Mutations in a minibinder against a peptidase C39 family protein

The target is a peptidase C39 family protein from a Nitrospirota bacterium, possibly a single domain of it.

Target sequence: MDTSFLDGREGKHLDVPFFPQKQYYCGPASLAGVLNYWNISVTPDEIAESLSTEKHRGTLSLDLYLYAKRKGLRIHLLKRGFEELLYYLDRGFPVIVMVDLGIGPVQKNHFMVVVGYNRKGIFANSQDERDRFFSFEEMYKIWKRTDYWGLVVSP

The site centres on a target helix where Leu62, Tyr65 and Leu66 lie among the charged Asp63, Lys69 and Arg70. It extends to target Leu77 on a strand and Leu60, Lys79, Asp147 and Trp149 in loops. The binder has 68 residues and four helices.

Starting binder: ERIILQFFDFKDFSDETLEYILDRIDEFLQTVSDEDLKYIKRKFEHFRRRRGKNFRFFDAIKFFLYII

All structures here are computed, and each binding outcome is a prediction from the modeled interface rather than a measurement. Each mutant is made from and compared with the current lead, initially the starting binder. Residues belong to the binder unless identified as the target's.

1. The first mutant combines Glu1Met, Arg2Ile and Arg24Ser. The two N-terminal residues have no steady target contact, while Arg24 in helix 2 forms a salt bridge with target Asp63 near the like-charged target Arg70. The set is predicted to be harmless but is not kept. Met1 reaches target Asn109 and His110, and Ser24 hydrogen-bonds to target Asp63. Reduced repulsion may offset the lost bridge.

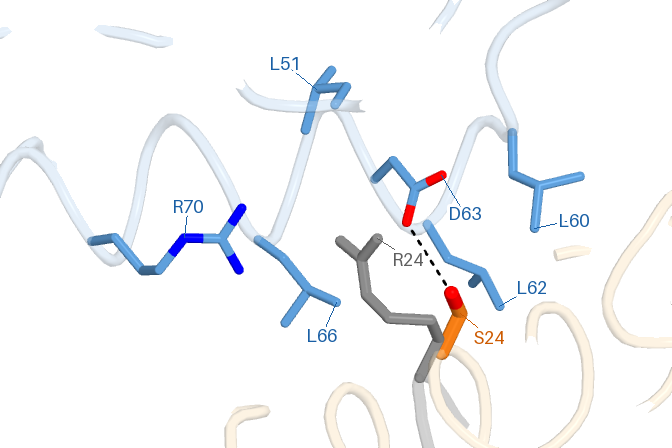
Arg24Ser near target Asp63 and Arg70, with the old side chain gray, the new one orange and target residues blue. Here and below, any dashes link polar atoms that lie close in one sampled model; the text goes by what most predictions agree on, which may be fewer bonds.

2. Phe7Arg alters a helix 1 residue with no steady partner. Asp36Ala in helix 3 removes a hydrogen bond to target Tyr65 and a salt bridge to target Lys79, and Tyr66Met in helix 4 replaces a ring resting on target Gln107. This mutant is predicted to be harmful and is dropped. It cannot be placed reliably on the target, possibly because Asp36 serves as an anchor.

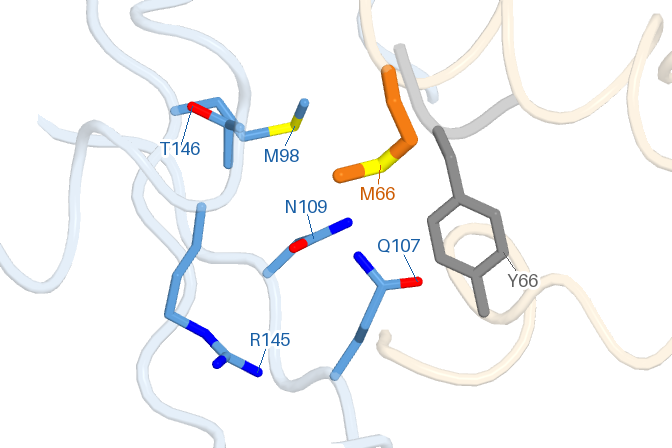
Tyr66Met with target Gln107, Asn109 and Arg145.

3. Arg24Met, Asp36Phe and Tyr39Thr replace the residues bridging to target Asp63 and Lys79, plus a helix 3 ring lying against that lysine. Predicted to be severely harmful, the combination is discarded. No dependable binding arrangement emerges. Losing both charge pairs is a plausible cause, though the mutations cannot be separated.

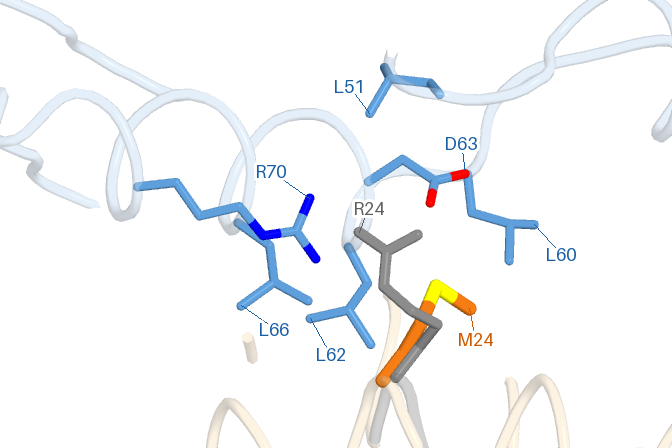
Arg24Met with target Leu62, Asp63 and Arg70.

4. Arg2Trp comes with Tyr20Arg. Arg2 is unengaged, whereas Tyr20 in helix 2 touches target His56 and hydrogen-bonds to target Asp63. The predicted effect is neutral, and the current lead stands. The binder shifts, leaving Trp2 without a partner and Arg20 near the positive target Lys55. The contacts do not explain this tolerance.

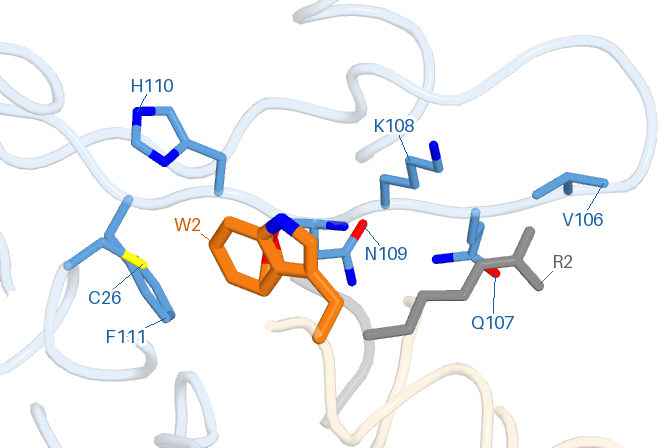
Arg2Trp with target Lys108, Asn109 and His110.

5. Phe7Ile, Ile25Val and Phe28Met exchange hydrophobic residues. Phe7 is off the interface; in helix 2, Ile25 grazes target Leu62 and Phe28 lies against target Leu62 and Tyr65. The mutant is predicted to be harmless and is not adopted. Val25 and Met28 keep the same partners, suggesting that flexible methionine can stand in for the ring. As the binder shifts, Tyr39 gains target Leu77 and the Leu78 backbone, while Thr31 loses target Leu66.

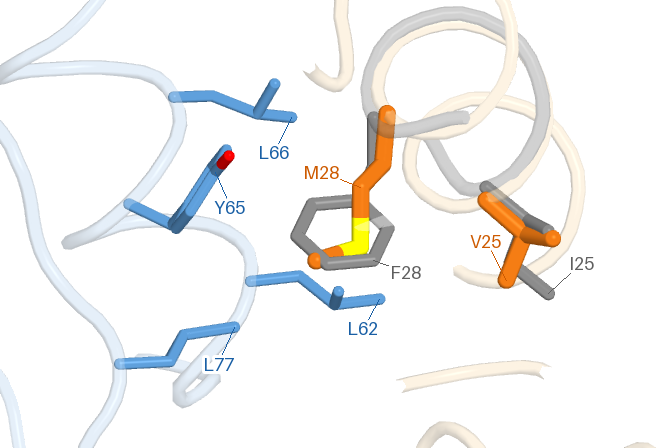
Phe28Met and Ile25Val with target Leu62 and Tyr65.

6. Arg2Ser shortens an unengaged side chain, and Tyr39Leu replaces the ring beside target Lys79. Predicted binding is about the same, so neither is retained. Ser2 brushes target Thr59 and Asn109. Leu39 still meets target Lys79, which apparently needs no aromatic partner. Asp36 loses its salt bridge but settles against target Tyr65.

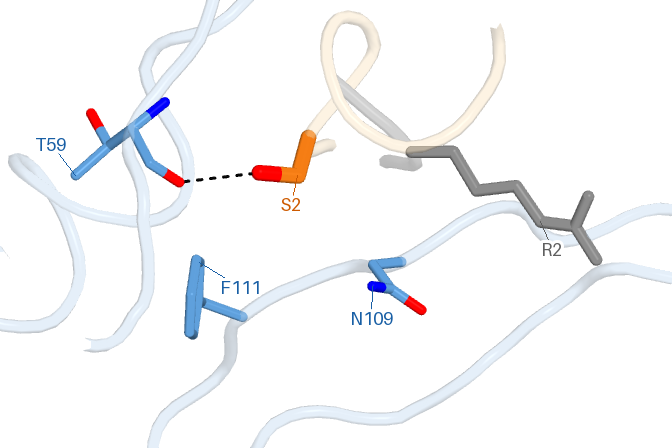
Arg2Ser near target Thr59 and Asn109, with the old binder superimposed on the new pose.

7. Phe7Leu alone changes a helix 1 residue with no lasting target contact. It is predicted to be harmless, leaving the current lead in place. Leu7 also finds no partner, which probably explains the indifference.

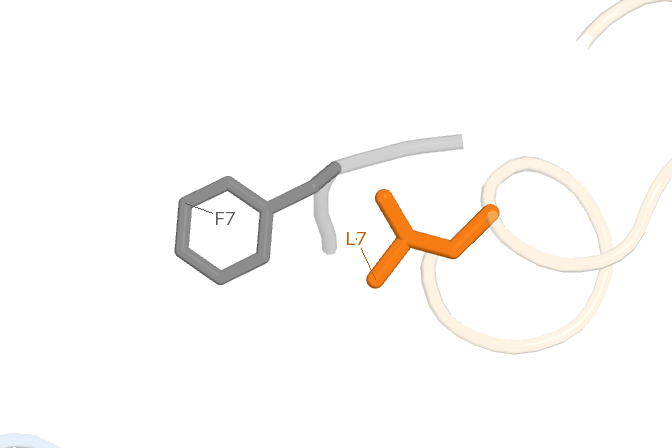
Phe7Leu, with the old binder superimposed on the new pose and no target residue close enough to draw.

8. Glu1Met, at the free N-terminus, accompanies Thr31Val in helix 2, where threonine touches target Leu66 and Lys69. The pair is predicted to be helpful and becomes the current lead. Met1 has no steady contact, Val31 rests against target Lys69, and Ile40 now meets target Leu77. Valine may suit the lysine's hydrocarbon stem better than threonine does, but neither mutation is tested alone.

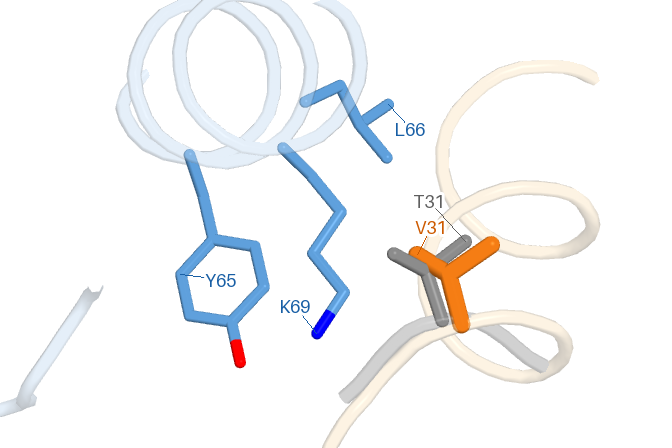
Thr31Val with target Tyr65, Leu66 and Lys69.

9. Glu27Gly, Tyr39Ser and Ile40Val all shrink side chains. Glu27 in helix 2 touches target Leu66 and pairs with target Arg70. In helix 3, Tyr39 engages target Lys79 and the Leu78 backbone, and Ile40 meets target Leu77. Together they are predicted to be harmful and are rejected. Ser39 keeps its partners in a shifted pose, but Gly27 and Val40 only graze the target. Losing the salt bridges of both Glu27 and Asp36 may be responsible, and glycine may also loosen the helix.

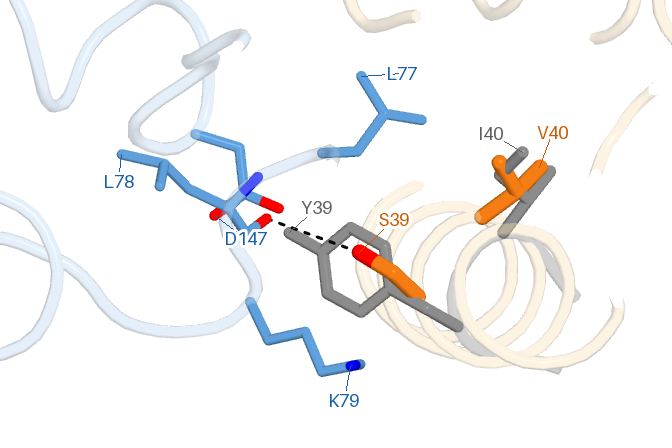
Tyr39Ser and Ile40Val with target Leu77, Leu78 and Lys79.

10. Asp36Val is paired with Ile67Val. Asp36 engages target Tyr65, Leu77 and Lys79, while Ile67 in helix 4 skims target Thr146, Asp147 and Trp149. The mutant is predicted to be very harmful and is set aside. Its position on the target is uncertain. Valine cannot reproduce the aspartate's polar bonds, a likely cause, although Ile67Val may contribute.

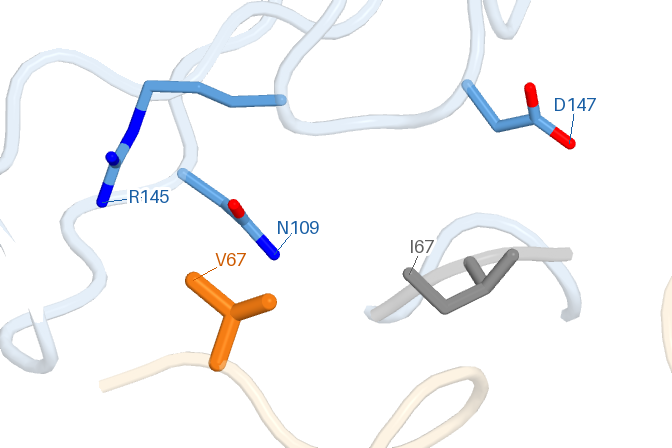
Ile67Val overlaid on the earlier design's pose, near target Arg145 and Asp147.

11. Glu35Asp shortens a helix 3 residue that lies against target Lys79 and pairs with its charge. The change is predicted to be harmless and is not carried forward. Asp35 has no steady contact, so this salt bridge seems dispensable, perhaps because Asp36 serves the same lysine.

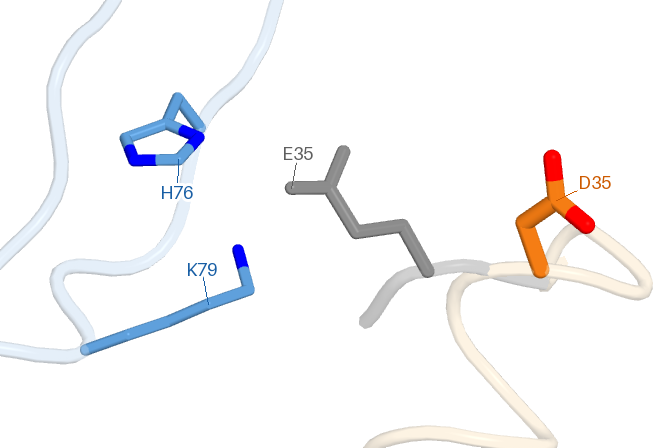
Glu35Asp with target His76 and Lys79.

12. Ile67Tyr places a ring where isoleucine only skims target Thr146, Asp147 and Trp149. It is predicted to be helpful and joins the current lead. Tyr67 lies against target Thr146 and Asp147, although Ile40 loses target Leu77. The longer, polar-tipped side chain probably covers this polar loop more fully.

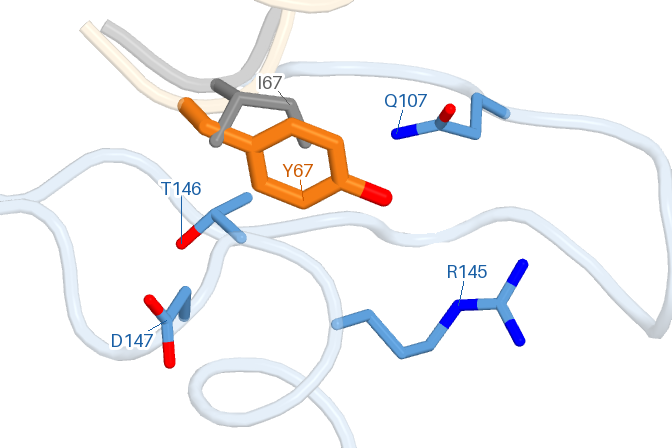
Ile67Tyr with target Arg145, Thr146 and Asp147.

13. Arg2Phe and Ile40Val replace two residues that now lack steady contacts. Predicted to be helpful, both enter the current lead. Phe2 lightly touches target Cys26, Asn109 and His110, Val40 grazes target Leu77, and Arg24 loses its bridge to target Asp63. Such slight contacts do not clearly explain the gain.

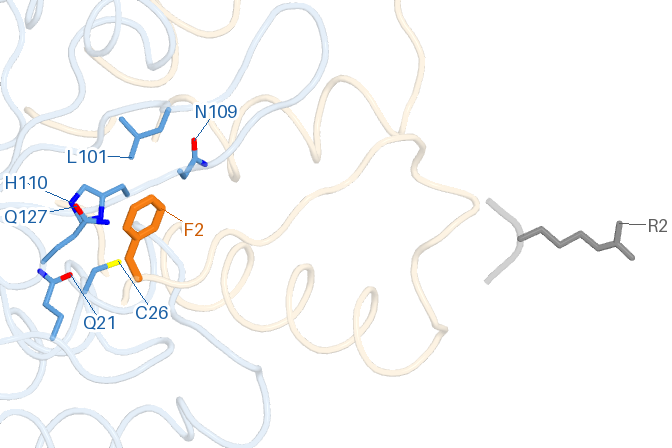
Arg2Phe near target Cys26, Asn109 and His110, with the old binder superimposed on the new pose.

14. Ile4Phe changes an unengaged helix 1 position, and Tyr39Leu replaces the ring against target Lys79. The prediction is neutral, and neither is kept. Phe4 has no steady partner, while Leu39 spans target Leu77 and Lys79. Nearby contacts also appear, including a hydrogen bond from Lys43 to the target Asp147 backbone, yet they seem to add little.

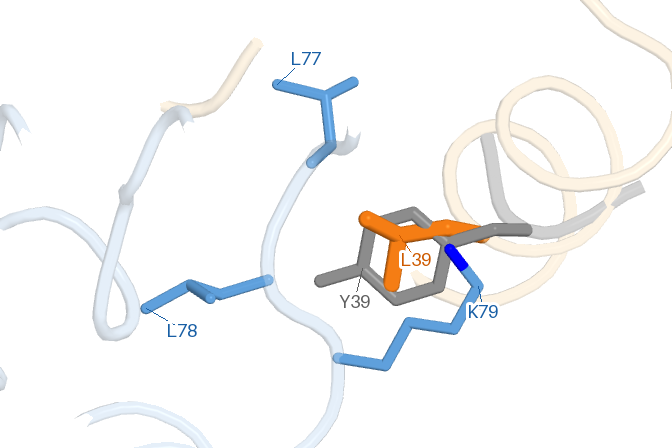
Tyr39Leu with target Leu77, Leu78 and Lys79.

15. Gln6Asn shortens a helix 1 amide that rests on target Lys108. It is predicted to be harmless, and the current lead is unchanged. Asn6 loses the contact, while Arg24 regains its bridge to target Asp63 and meets target Leu66, possibly in compensation.

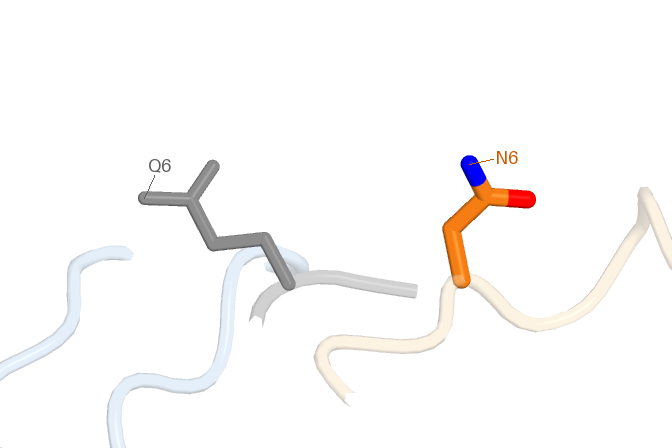
Gln6Asn, with the old binder superimposed on the new pose and no target residue within drawing range.

16. Ile21Trp, Ser33Asp and Tyr39Leu come together. Ile21 in helix 2 grazes target Leu60, Ser33 in a loop brushes target Tyr65, and Tyr39 lies on target Lys79. The trio is predicted to be helpful and becomes the current lead. Trp21 sits against target Leu60, Asp33 remains marginal, and Leu39 adds target Leu77. Arg24 bridges to target Asp63 and Lys43 bonds to the target Asp147 backbone, while Ile3 loses target Tyr24. Since earlier mutants containing Tyr39Leu are neutral, hydrophobic coverage by tryptophan is a plausible but unproven explanation.

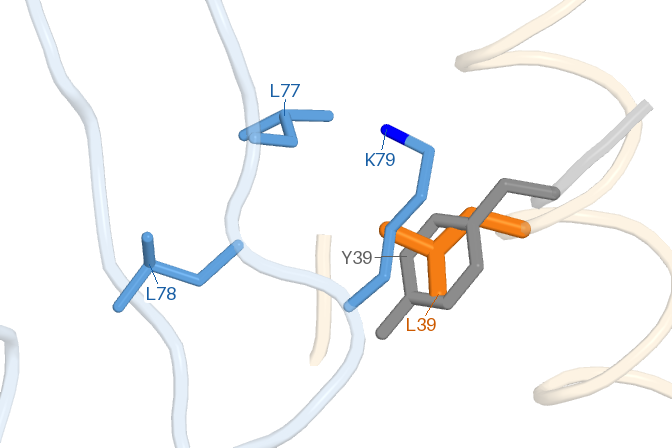
Tyr39Leu beside target Leu77 and Lys79.

17. Leu39Phe enlarges the residue spanning target Leu77 and Lys79, and Leu65Val trims a helix 4 contact with target Leu60. This pair is predicted to be harmless but is not adopted. Phe39 keeps only target Lys79, Val65 makes glancing contacts, and Leu5, Glu16 and Lys43 each lose an interaction. Why these losses cost so little is unclear.

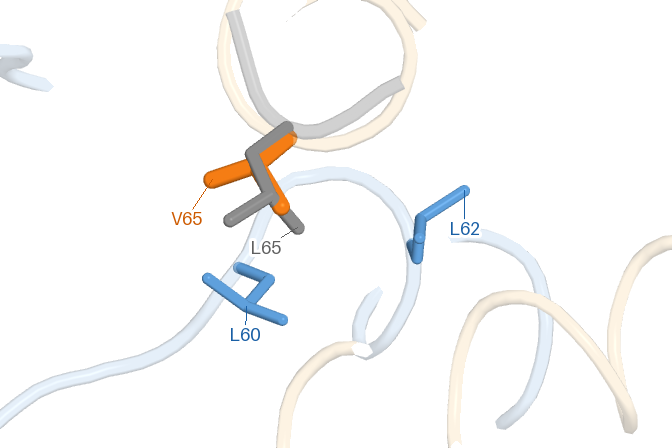
Leu65Val with target Leu60 and Leu62.

18. Ile68Val trims the C-terminal residue, which has a backbone hydrogen bond to target Trp149. This small change is predicted to be strongly harmful and is rejected. Val68 keeps that bond and adds one to target Ser61. However, Asp36 loses its bridge to target Lys79, Lys43 and Tyr67 no longer lie against target Asp147, and Arg24 approaches target Arg70. The damage therefore appears indirect.

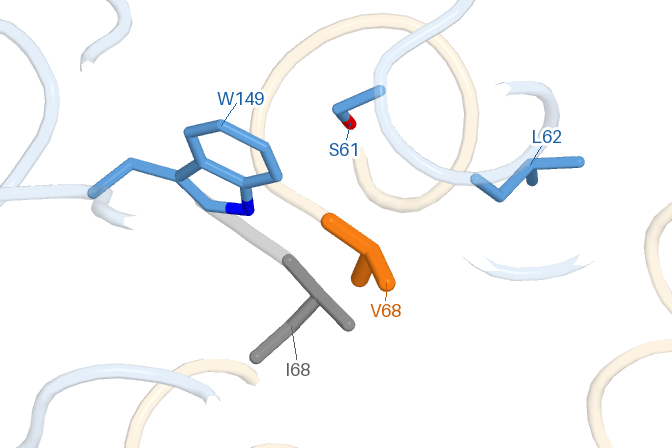
Ile68Val with target Ser61, Leu62 and Trp149.

19. Phe28Trp enlarges the ring seated against target Leu62 and Tyr65. The mutation is predicted to be severely harmful, and the current lead stays. No reliable pose is found. Given that methionine is tolerated here, the rigid indole is probably too bulky.

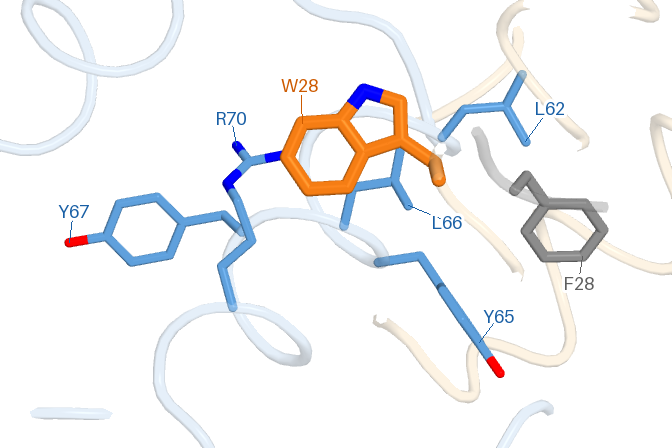
Phe28Trp overlaid on the earlier design's pose, near target Leu62, Tyr65 and Leu66.

The best design is mutant 16, which has a confidently modeled interface and is predicted to bind far better than the start. It carries Glu1Met, Arg2Phe, Ile21Trp, Thr31Val, Ser33Asp, Tyr39Leu, Ile40Val and Ile67Tyr.

Final binder: MFIILQFFDFKDFSDETLEYWLDRIDEFLQVVDDEDLKLVKRKFEHFRRRRGKNFRFFDAIKFFLYYI

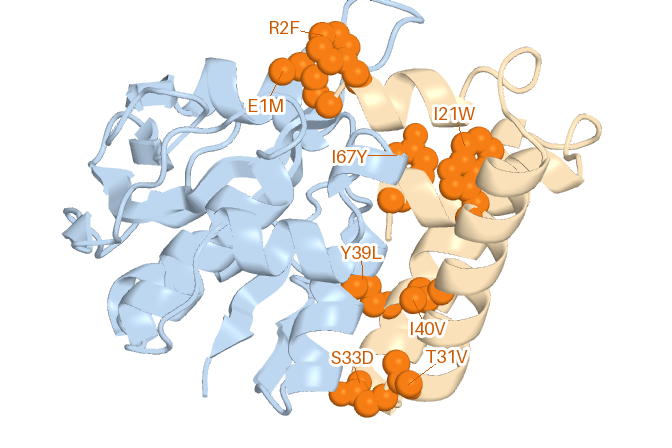
The final complex, with the target pale blue, the binder pale orange and side chains that differ from the start as orange spheres.

The predictions favor a hydrophobic face on helix 2: Trp21 against target Leu60, phenylalanine or methionine at position 28 against target Leu62 and Tyr65, and Val31 against target Lys69. Complementary charges surround it, with Arg24 pairing with target Asp63, Glu27 with target Arg70, Asp36 with target Lys79 and Lys43 with target Asp147. At the C-terminus, they favor Tyr67 over target Thr146 and Asp147, the only gain traced to a single mutation, and isoleucine at position 68.

Positions 2, 7 and 39 tolerate several side chains. The predictions argue against tryptophan at 28 and valine at 68. On the weaker evidence of combined mutations, they also disfavor glycine at 27 and nonpolar replacements for Asp36.